# A minibinder for a MarR-type helix-turn-helix protein

The target is an HTH MarR-type domain-containing protein from Actinomycetes, and the sequence here may represent just one domain. The binding site lies mostly on helices, with loops at its edges.

Target sequence: MTTSHNEAPARDGLMPDGAPDVMFLLSWVNHALALENAAGLSELGISTRAYCVLYKGMTGEFTQSQLGDMCGIDKTTMVVTVDELERLGLAERRLSRTDRRARIVGVTPAGEEVAAQATTIVQRIQDEVLSTVPARDRAAFIRVLSQLVEGRLSTFVQCGPQVRRRVVKAG

Starting minibinder, 63 residues: SLTAKMIRIVIVHVRARLEKDGGTSEKNKRILAELEELLRRVEAGETAGAKERVFELSDEFLQ

Here is the predicted structure of the unmutated complex.
């Protein structure tokens, strides 16, 4: 490969010994896809955080704290996120139907519709990105990612005092 | 380089967000300025830590 074709070699995608830099490649794919998802969701007037809250909130009756944990959102950001969803009419703080002492974040019918639209956008973006890859390679990629998530990387591995991470269930 | 390409991608998205919100986000204005400076440094050959920094700024933008 030469630079005379207006395309530099992808050296920062390689380890010093020339092997693929898997961490860099995964980070690139993750961030680029996340940017496209965020842009698509902005057309509905919601952030990725708001989408997560709506999507998870539709699956049961959860407190603001529970949804924050499920979405990886800190307490302060959750307050802002739920306030915004209430202003948009997409969610509301209310008492649980099954436990009147529990205050939950309930998704409104409008919120359910927006969440469905958001899911369609995110799925379309994913399909468009993956469609640039041959079908067999696409299937293998998804299979390997699932294998890693469900296998070797399914549990927290403590490597020393510097690894003080949130412990989250895959999913 | 791939790093410069990634920085440009993030800049495009941050600029689009600022245009949509009328340029009112102080967080996103700061992120844009940092990305633009990072791009200048990378294009001038200062690549140390640039990969990590663009992903940090991207994460902050997405939060």
């Amino acid at each position: 490969m030469t630079t005379s074709h207006n395309e530099a070699p992808a050296r920062d995608g390689l380890m010093p010994d020339g092997a693929p830099d898997v961490m860099f490649l995964l980070s690139w794919v993750n961030h680029a896809l996340a940017l496209e998802n965020a842009a698509g969701l902005s057309e509905l007037g919601i952030s990725t955080r708001a989408y997560c809250v709506l999507y998870k909130g539709m699956t049961g009756e959860f407190t603001q704290s529970q949804l924050g944990d499920m979405c990886g959102i800190d307490k302060t950001t959750m307050v802002v996120t739920v306030d915004e969803l209430e202003r948009l009419g997409l969610a509301e703080r209310r008492l649980s139907r099954t436990d009147r002492r529990a205050r939950i974040v309930g998704v409104t019918p409008a919120g359910e519709e927006v969440a469905a639209q958001a899911t369609t956008i995110v799925q379309r973006i994913q399909d468009e990105v993956l469609s640039t890859v041959p079908a067999r390679d696409r299937a293998a990629f998804i299979r390997v990612l699932s294998q890693l998530v469900e296998g070797r990387l399914s549990t927290f591995v403590q490597c020393g005092p510097q690894v003080r991470r949130r412990v989250v269930k895959a999913g | 380089s791939l790093t410069a390409k990634m920085i440009r991608i993030v800049i495009v998205h941050v600029r689009a967000r600022l245009e949509k919100d009328g340029g009112t986000s102080e967080k996103n204005k700061r992120i844009l300025a940092e990305l633009e400076e990072l791009l200048r440094r990378v294009e001038a050959g200062e690549t140390a830590g640039a990969k990590e920094r663009v992903f940090e700024l991207s994460d902050e933008f997405l939060q």

The binder has three helices, and the first and third meet a stretch of the target that includes Phe24, Trp28, His31 and Leu35. All structures and outcomes here come from computational prediction, not measurement. Each variant is made from the best design so far and compared with it.

## Helix 3 and the target's His31 and Leu35

The binder's Leu62, at the end of helix 3, rests against the target's Ala34 and Leu35. Is L62Y likely to strengthen binding?

No, it is predicted to weaken it greatly, and leucine stays. The variant cannot be placed reliably on the target, so its contacts are unknown. A bulky ring with a polar hydroxyl may fit poorly on this small nonpolar patch.

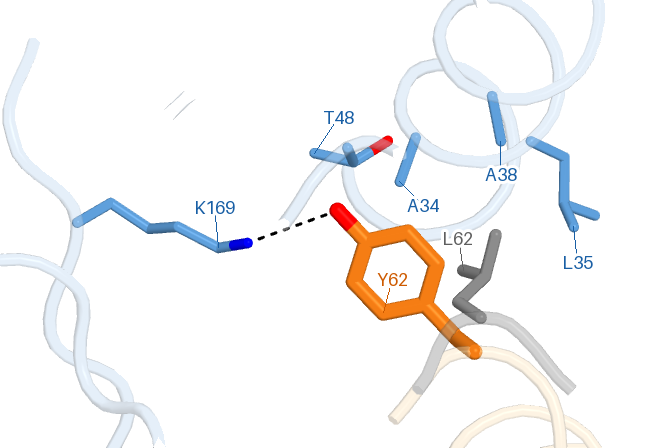
L62Y, with the old side chain in gray, the new one in orange, and target residues including Ala34, Leu35 and Ala38 in blue. These views use one predicted model apiece and draw its polar contacts as dashes; some don't hold up in repeat predictions, and the text doesn't count them.

The binder's Glu26, in helix 2, has no lasting contact with the target, while Ser58, in helix 3, touches the target's His31. Is E26P/S58A expected to raise or lower affinity?

It is expected to raise it, and both changes are carried forward. Pro26 remains off the interface and Ala58 still meets His31. On helix 1, Ile9 now reaches the target's Trp28, and His13 its Glu36. Alanine favors a helix more than serine does, and proline may stiffen the backbone, but their contributions cannot be separated.

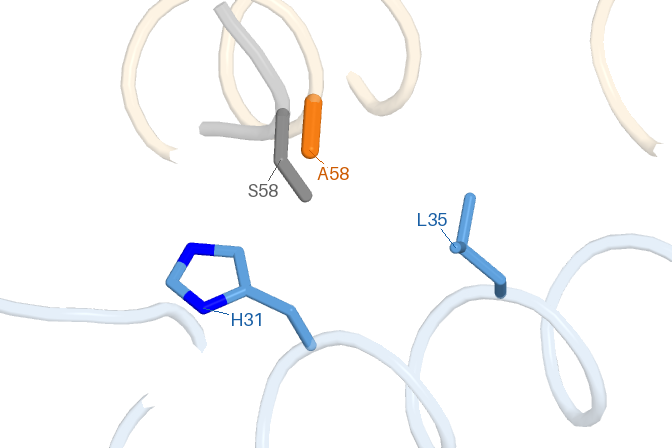
S58A beside the target's His31 and Leu35.

The binder's Arg17, in helix 1, grazes the target's Ala38, and Asp59, in helix 3, now hydrogen-bonds to the target's His31. Is R17L/D59W predicted to be the better binder?

No, it is predicted to be much worse and is set aside. No dependable bound arrangement emerges. Replacing a small hydrogen-bond acceptor with tryptophan could disrupt the fit at His31, though losing the arginine may also matter.

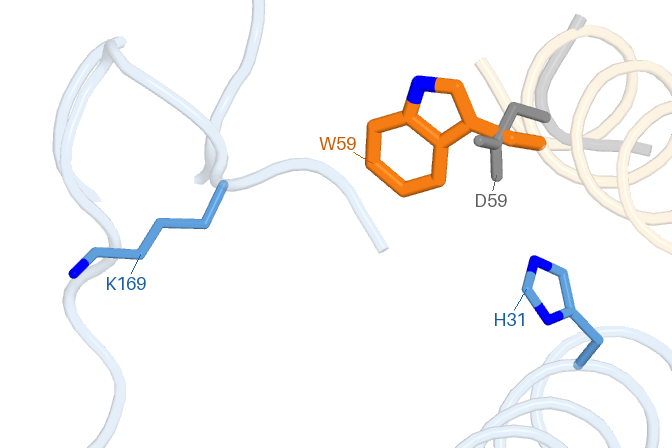
D59W with the target's His31 and Lys169.

R17L/L62V changes the same arginine near the target's Ala38 and shortens the leucine that lies on its Ala34 and Leu35. Is this pair likely to strengthen binding?

No, modelled binding is far weaker, and neither change is kept. Leu17 makes no stable contact, and Val62 touches the target's Leu35 and Ala38 but loses Ala34. The binder's Val10 gains Leu35 while its Ile9 leaves Trp28. Valine's shorter reach and poorer helix propensity may shift the packing, but either change could be responsible.

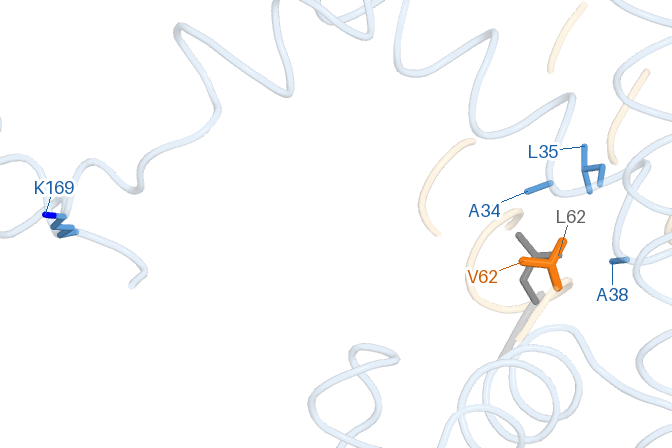
L62V near the target's Ala34, Leu35 and Ala38.

The binder's Lys5, in helix 1, lies against the target's Trp28, and Asp59 bonds to the target's His31. Is K5E/D59G expected to enhance or reduce affinity?

It is expected to reduce it sharply, so the pair is dropped. Glu5 only brushes Trp28, and Gly59 hardly reaches His31, which now bonds to the backbone of the binder's Phe55. The binder's His13 loses Glu36, and its Lys27 comes near the target's Arg49, another positive charge. Thinner packing, repulsion and a helix loosened by glycine could all contribute.

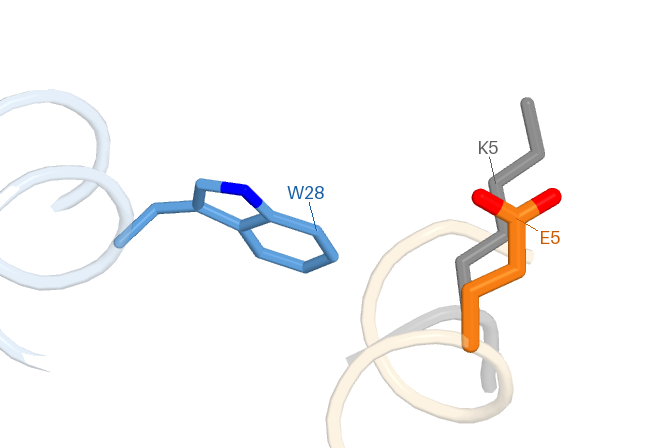
K5E next to the target's Trp28.

D59A/F61R alters two residues of helix 3: the aspartate bonded to the target's His31, and Phe61, which covers the target's Leu35. Is this variant predicted to bind better?

No, it is predicted to bind far worse and is discarded. Its position on the target is too uncertain to read. Alanine cannot make the side-chain hydrogen bond, and arginine brings a charge to a nonpolar contact, so both are plausible causes.

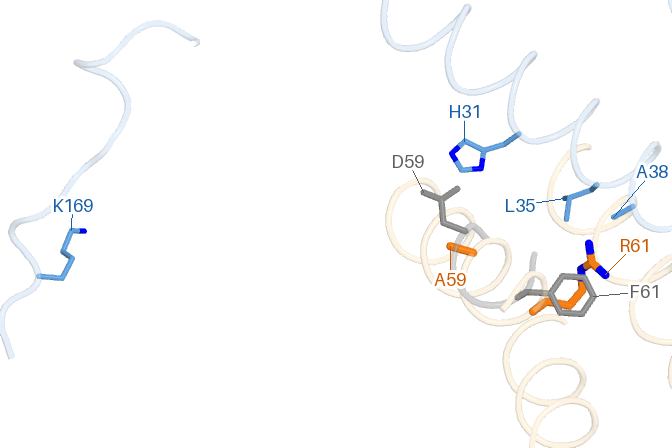
D59A/F61R with the target's His31, Leu35 and Ala38.

## Helix 1 and the surface around the target's Trp28

The binder's Leu2, at the start of helix 1, nestles against the target's Asp12, Phe24 and Trp28, and its backbone hydrogen-bonds to Asp12. Is L2M likely to strengthen binding?

No, the predicted effect is about neutral, and leucine is retained. Met2 makes the same contacts, which suggests that a flexible nonpolar side chain of similar size can do the same job.

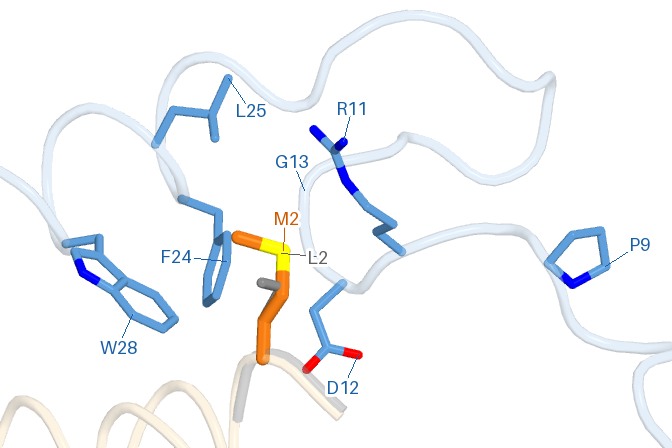
L2M among the target's Asp12, Phe24, Leu25 and Trp28.

Two turns farther along helix 1, Ile9 leans on the target's Trp28. Is I9R expected to be affinity-enhancing or affinity-reducing?

It is expected to be strongly enhancing, and this variant becomes the best design so far. Arg9 lies along the target's Ala32 and Leu35 and forms a salt bridge with its Glu36. Arginine probably suits this spot because its hydrocarbon stem can cross a nonpolar surface while its charged tip reaches the acid beyond.

Its neighbors in the binder adjust too. Met6 gains the target's Ala32, Leu2 trades packing on Trp28 for a backbone hydrogen bond to it, Lys5 leaves Trp28, and His13 leaves Glu36.

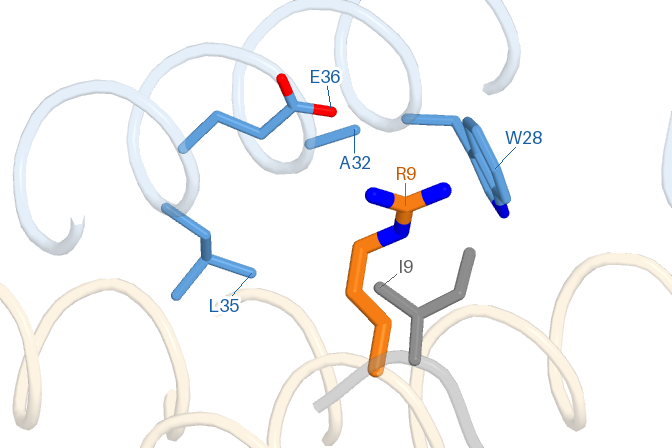
I9R with the target's Trp28, Ala32, Leu35 and Glu36.

The binder's Leu2 now rests on the target's Phe24, with backbone hydrogen bonds to Asp12 and Trp28. Is L2Q predicted to be the better binder?

No, it is predicted to be much worse, so leucine stays. Gln2 keeps both bonds, still touches Phe24 and also lies against Asp12, so lost contacts do not explain the result. Since methionine is tolerated in the earlier design, the likely cost is partly burying a polar amide beside an aromatic ring.

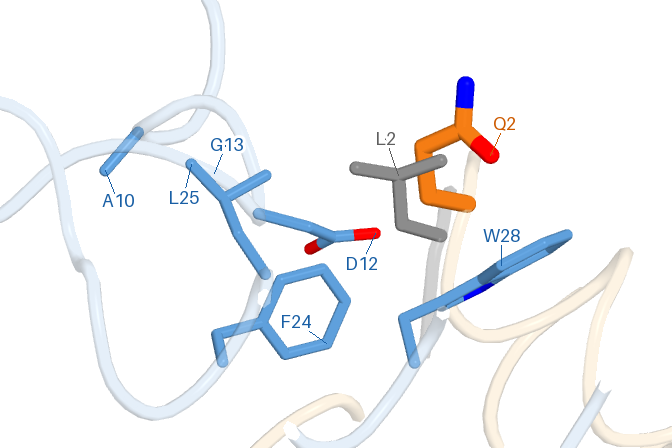
L2Q beside the target's Asp12, Phe24 and Trp28.

L2I/A58Y changes that same leucine on the target's Phe24, together with Ala58, which faces the target's His31 from helix 3. Is the pair likely to strengthen binding?

No, it is predicted to weaken it severely and is not kept. No trustworthy complex results. Tyrosine may be too large for the space at His31, and isoleucine's branching near the backbone could also disturb the fit.

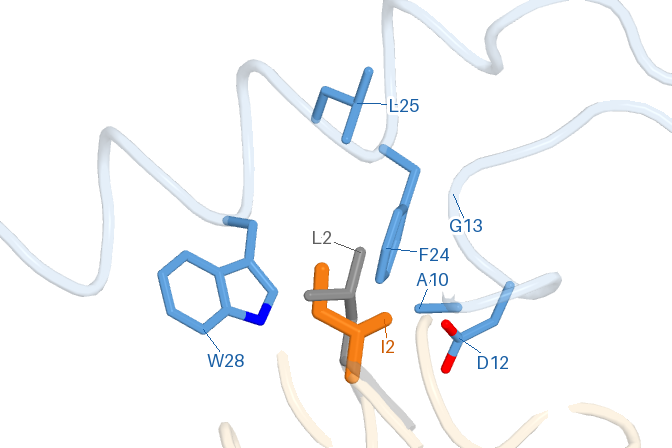
L2I, with the variant overlaid on the earlier design's pose, near the target's Asp12, Phe24 and Trp28.

## The target's Ala32 to Ala39 and the binder's periphery

The binder has its own Leu35, in helix 2, with no persistent target contact. Is L35A expected to raise or lower affinity?

It is expected to do neither, and the change is not adopted. Ala35 also stays off the target, which probably explains the tolerance. The binder's Arg9 shifts some packing from the target's Leu35 to Trp28 but keeps its salt bridge.

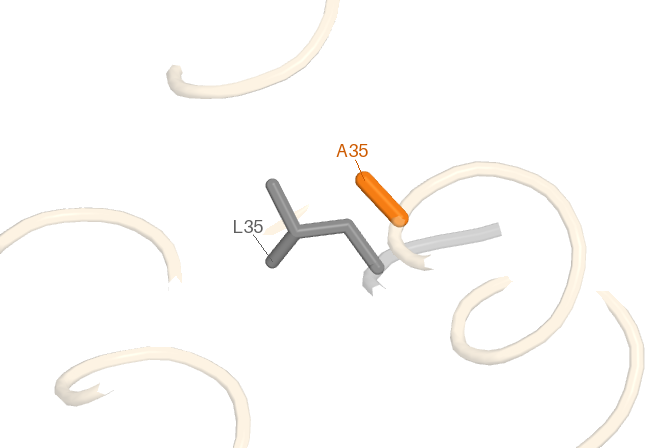
The binder's L35A, with no target residue close enough to draw.

The binder's Arg9 spans the target's Ala32, Leu35 and Glu36, while Ala58 sits against the target's His31. Is R9I/A58V predicted to bind better?

No, it is predicted to bind far worse and is dropped. Ile9 merely skims the target's Trp28 and Leu35, and the salt bridge is gone, although Val58 touches both His31 and Leu35. The binder's Met6 loses Ala32, and its Lys51 loses a hydrogen bond to the backbone of Asp12. Undoing I9R could account for the decline, leaving valine's effect unclear.

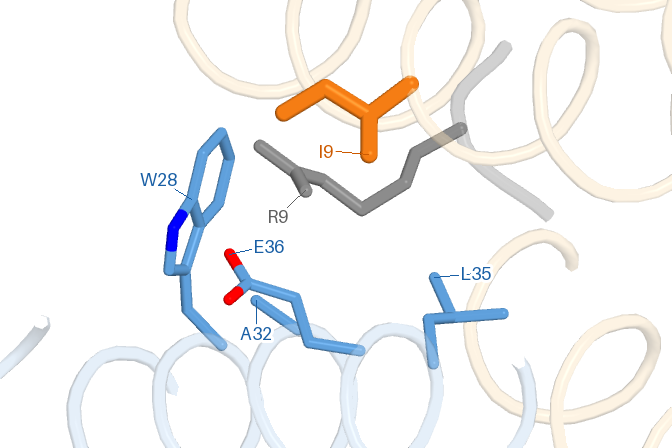
R9I near the target's Trp28, Ala32, Leu35 and Glu36.

The binder's His13, one turn beyond Arg9, contacts the target's Leu35. Is H13M likely to strengthen binding?

No, binding is predicted to weaken, and histidine remains. Met13 keeps Leu35 and adds the target's Ala39, so the contacts offer no clear explanation. A polar ring may be a better neighbor for the nearby salt bridge.

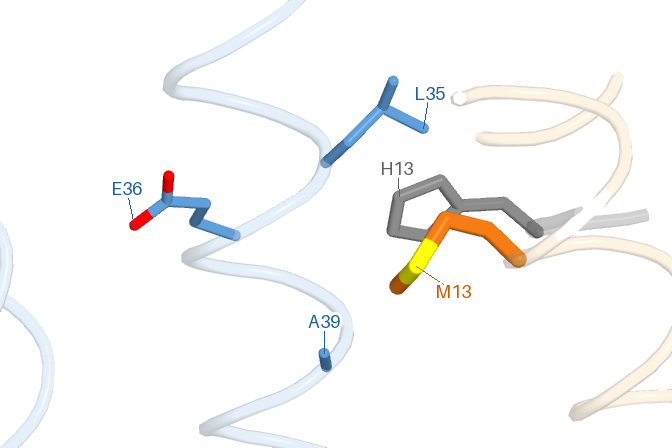
H13M with the target's Leu35, Glu36 and Ala39.

In helix 3, Glu56 has no regular partner on the target, whereas Leu62 meets the target's Ala34 and Leu35. Is E56N/L62F expected to enhance or reduce affinity?

A large reduction is expected, and neither change is kept. The variant has no reliable placement. The resemblance to L62Y suggests that aromatic rings fit poorly at position 62, though asparagine could also destabilize the helix.

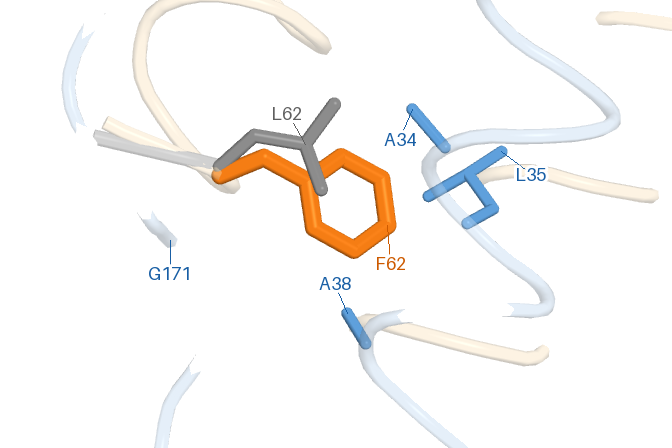
L62F, with the variant superimposed on the earlier design's pose, beside the target's Ala34, Leu35 and Ala38.

The binder's Asp21, late in helix 1, makes no sustained contact with the target. Is D21E predicted to be the better binder?

No, it is predicted to be comparable, so aspartate stays. Glu21 carries the same charge and likewise finds no partner, presumably leaving the interface undisturbed.

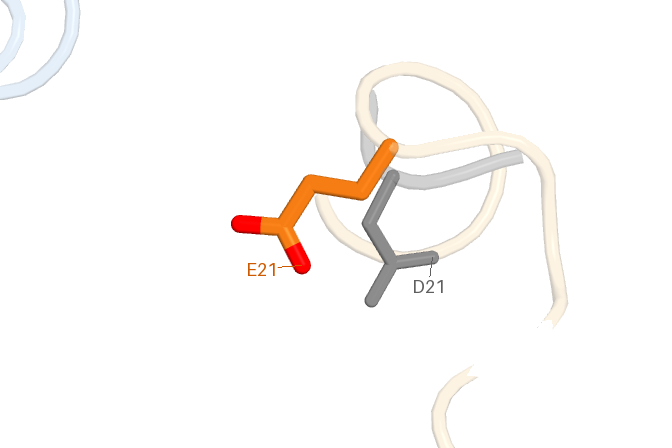
The binder's D21E, with no target residue near enough to show.

## The target's His31 to Glu36 and the binder's loops

R9I/A58S restores two starting residues, replacing the arginine paired with the target's Glu36 and the alanine against its His31. Is this likely to strengthen binding?

No, computed binding is much weaker, and the variant is set aside. Ser58 still touches His31, but Ile9 only grazes the target's Trp28 and Leu35. The binder's Leu2 and Lys5 settle back onto Trp28, while the Leu2 bond to Trp28, the Met6 contact with Ala32 and the Lys51 bond to Asp12 disappear. Losing arginine is probably the main cost, since a large drop follows with either serine or valine at position 58.

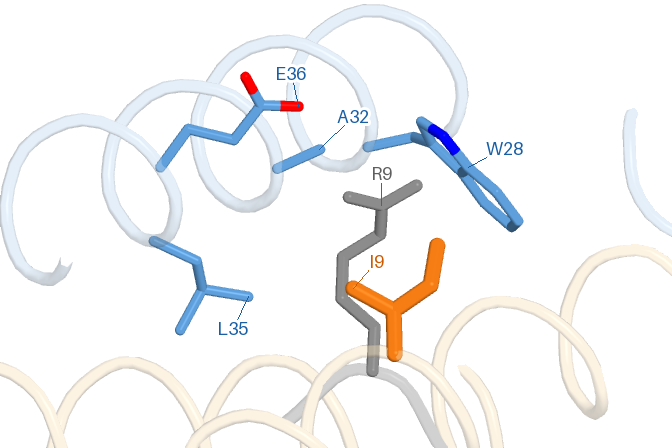
R9I alongside the target's Trp28, Ala32, Leu35 and Glu36.

Ser1, at the binder's tip, lightly touches the target's Asp12, and Arg9 bridges to the target's Glu36. Is S1A/R9E expected to raise or lower affinity?

It is expected to lower it greatly, and the pair is discarded. Ala1 makes a backbone hydrogen bond to Asp12, and the binder's Phe55 makes one to His31. However, Glu9 scarcely reaches the target's Leu35, and the binder's Met6 loses His31 and Ala32. The charge reversal is the likelier cause, as glutamate cannot form the salt bridge and may repel Glu36.

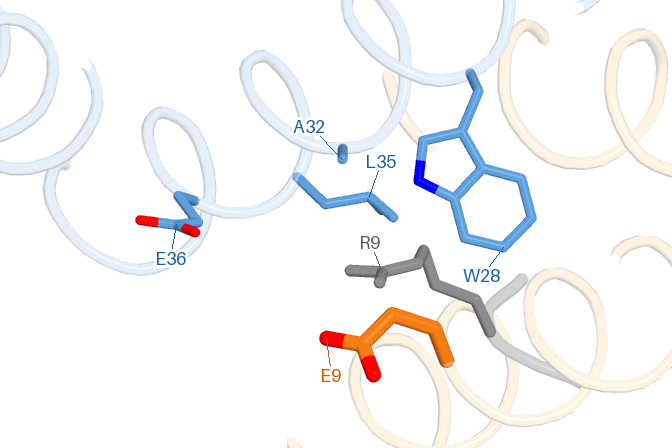
R9E with the target's Trp28, Ala32, Leu35 and Glu36.

R9W puts a large aromatic residue in place of the arginine that crosses the target's Ala32 and Leu35 to reach Glu36. Is this variant predicted to bind better?

No, it is predicted to be far worse, and arginine stays. Trp9 touches Glu36 without a salt bridge and loses Ala32 and Leu35. The binder's Leu2 and Lys5 again lie on Trp28, and its Met6 leaves Ala32. Bulk apparently cannot substitute for a flexible stem with a positive tip.

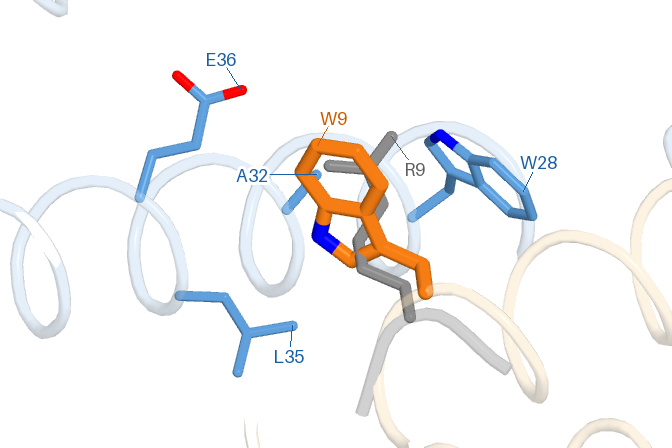
R9W near the target's Trp28, Ala32, Leu35 and Glu36.

The binder's Ala48, in the loop before helix 3, has no consistent contact with the target. Is A48E likely to strengthen binding?

No, it is predicted to be about neutral, and alanine is kept. Glu48 also stays clear of the target, so its charge is probably accommodated by water.

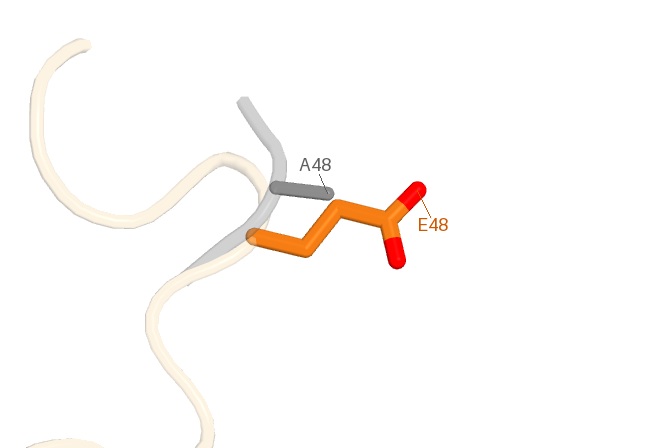
The binder's A48E, with no target residue close enough to appear.

## What this target wants from a binder

The best design overall carries I9R/E26P/S58A. It is predicted to bind far better than the starting design, and its interface is modelled with confidence.

Final sequence: SLTAKMIRRVIVHVRARLEKDGGTSPKNKRILAELEELLRRVEAGETAGAKERVFELADEFLQ

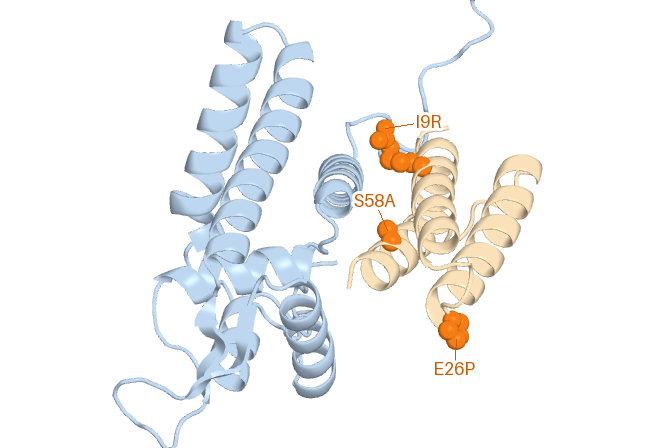
The final complex, with the target in pale blue, the binder in pale orange and side chains that differ from the start as orange spheres.

On helix 1, the predictions most clearly favor arginine at position 9, crossing the target's Ala32 and Leu35 to pair with Glu36. They favor leucine or methionine at position 2, against the target's Phe24, and histidine over methionine at position 13.

On helix 3, they favor leucine at position 62, on the target's Ala34 and Leu35. With less certainty, because the evidence comes from paired changes, they favor a small residue at 58, aspartate at 59 and phenylalanine at 61. In the final model, Asp59 both hydrogen-bonds to the target's His31 and forms a salt bridge with its Arg166.

Other binder residues support the modelled interface but are never varied. Met6 and Phe55 cover the target's Trp28 and His31, Lys51 pairs with its Asp21, and Thr3, Lys20 and the Gln63 backbone hydrogen-bond to its Asp12, Ser42 and Arg49, respectively.

The predictions argue against nonpolar or acidic residues at binder position 9, a polar amide at 2 and aromatic rings at 62, and more tentatively against large rings at 58 or 59. Single changes away from the interface, at binder positions 21, 35 and 48, leave predicted binding about the same.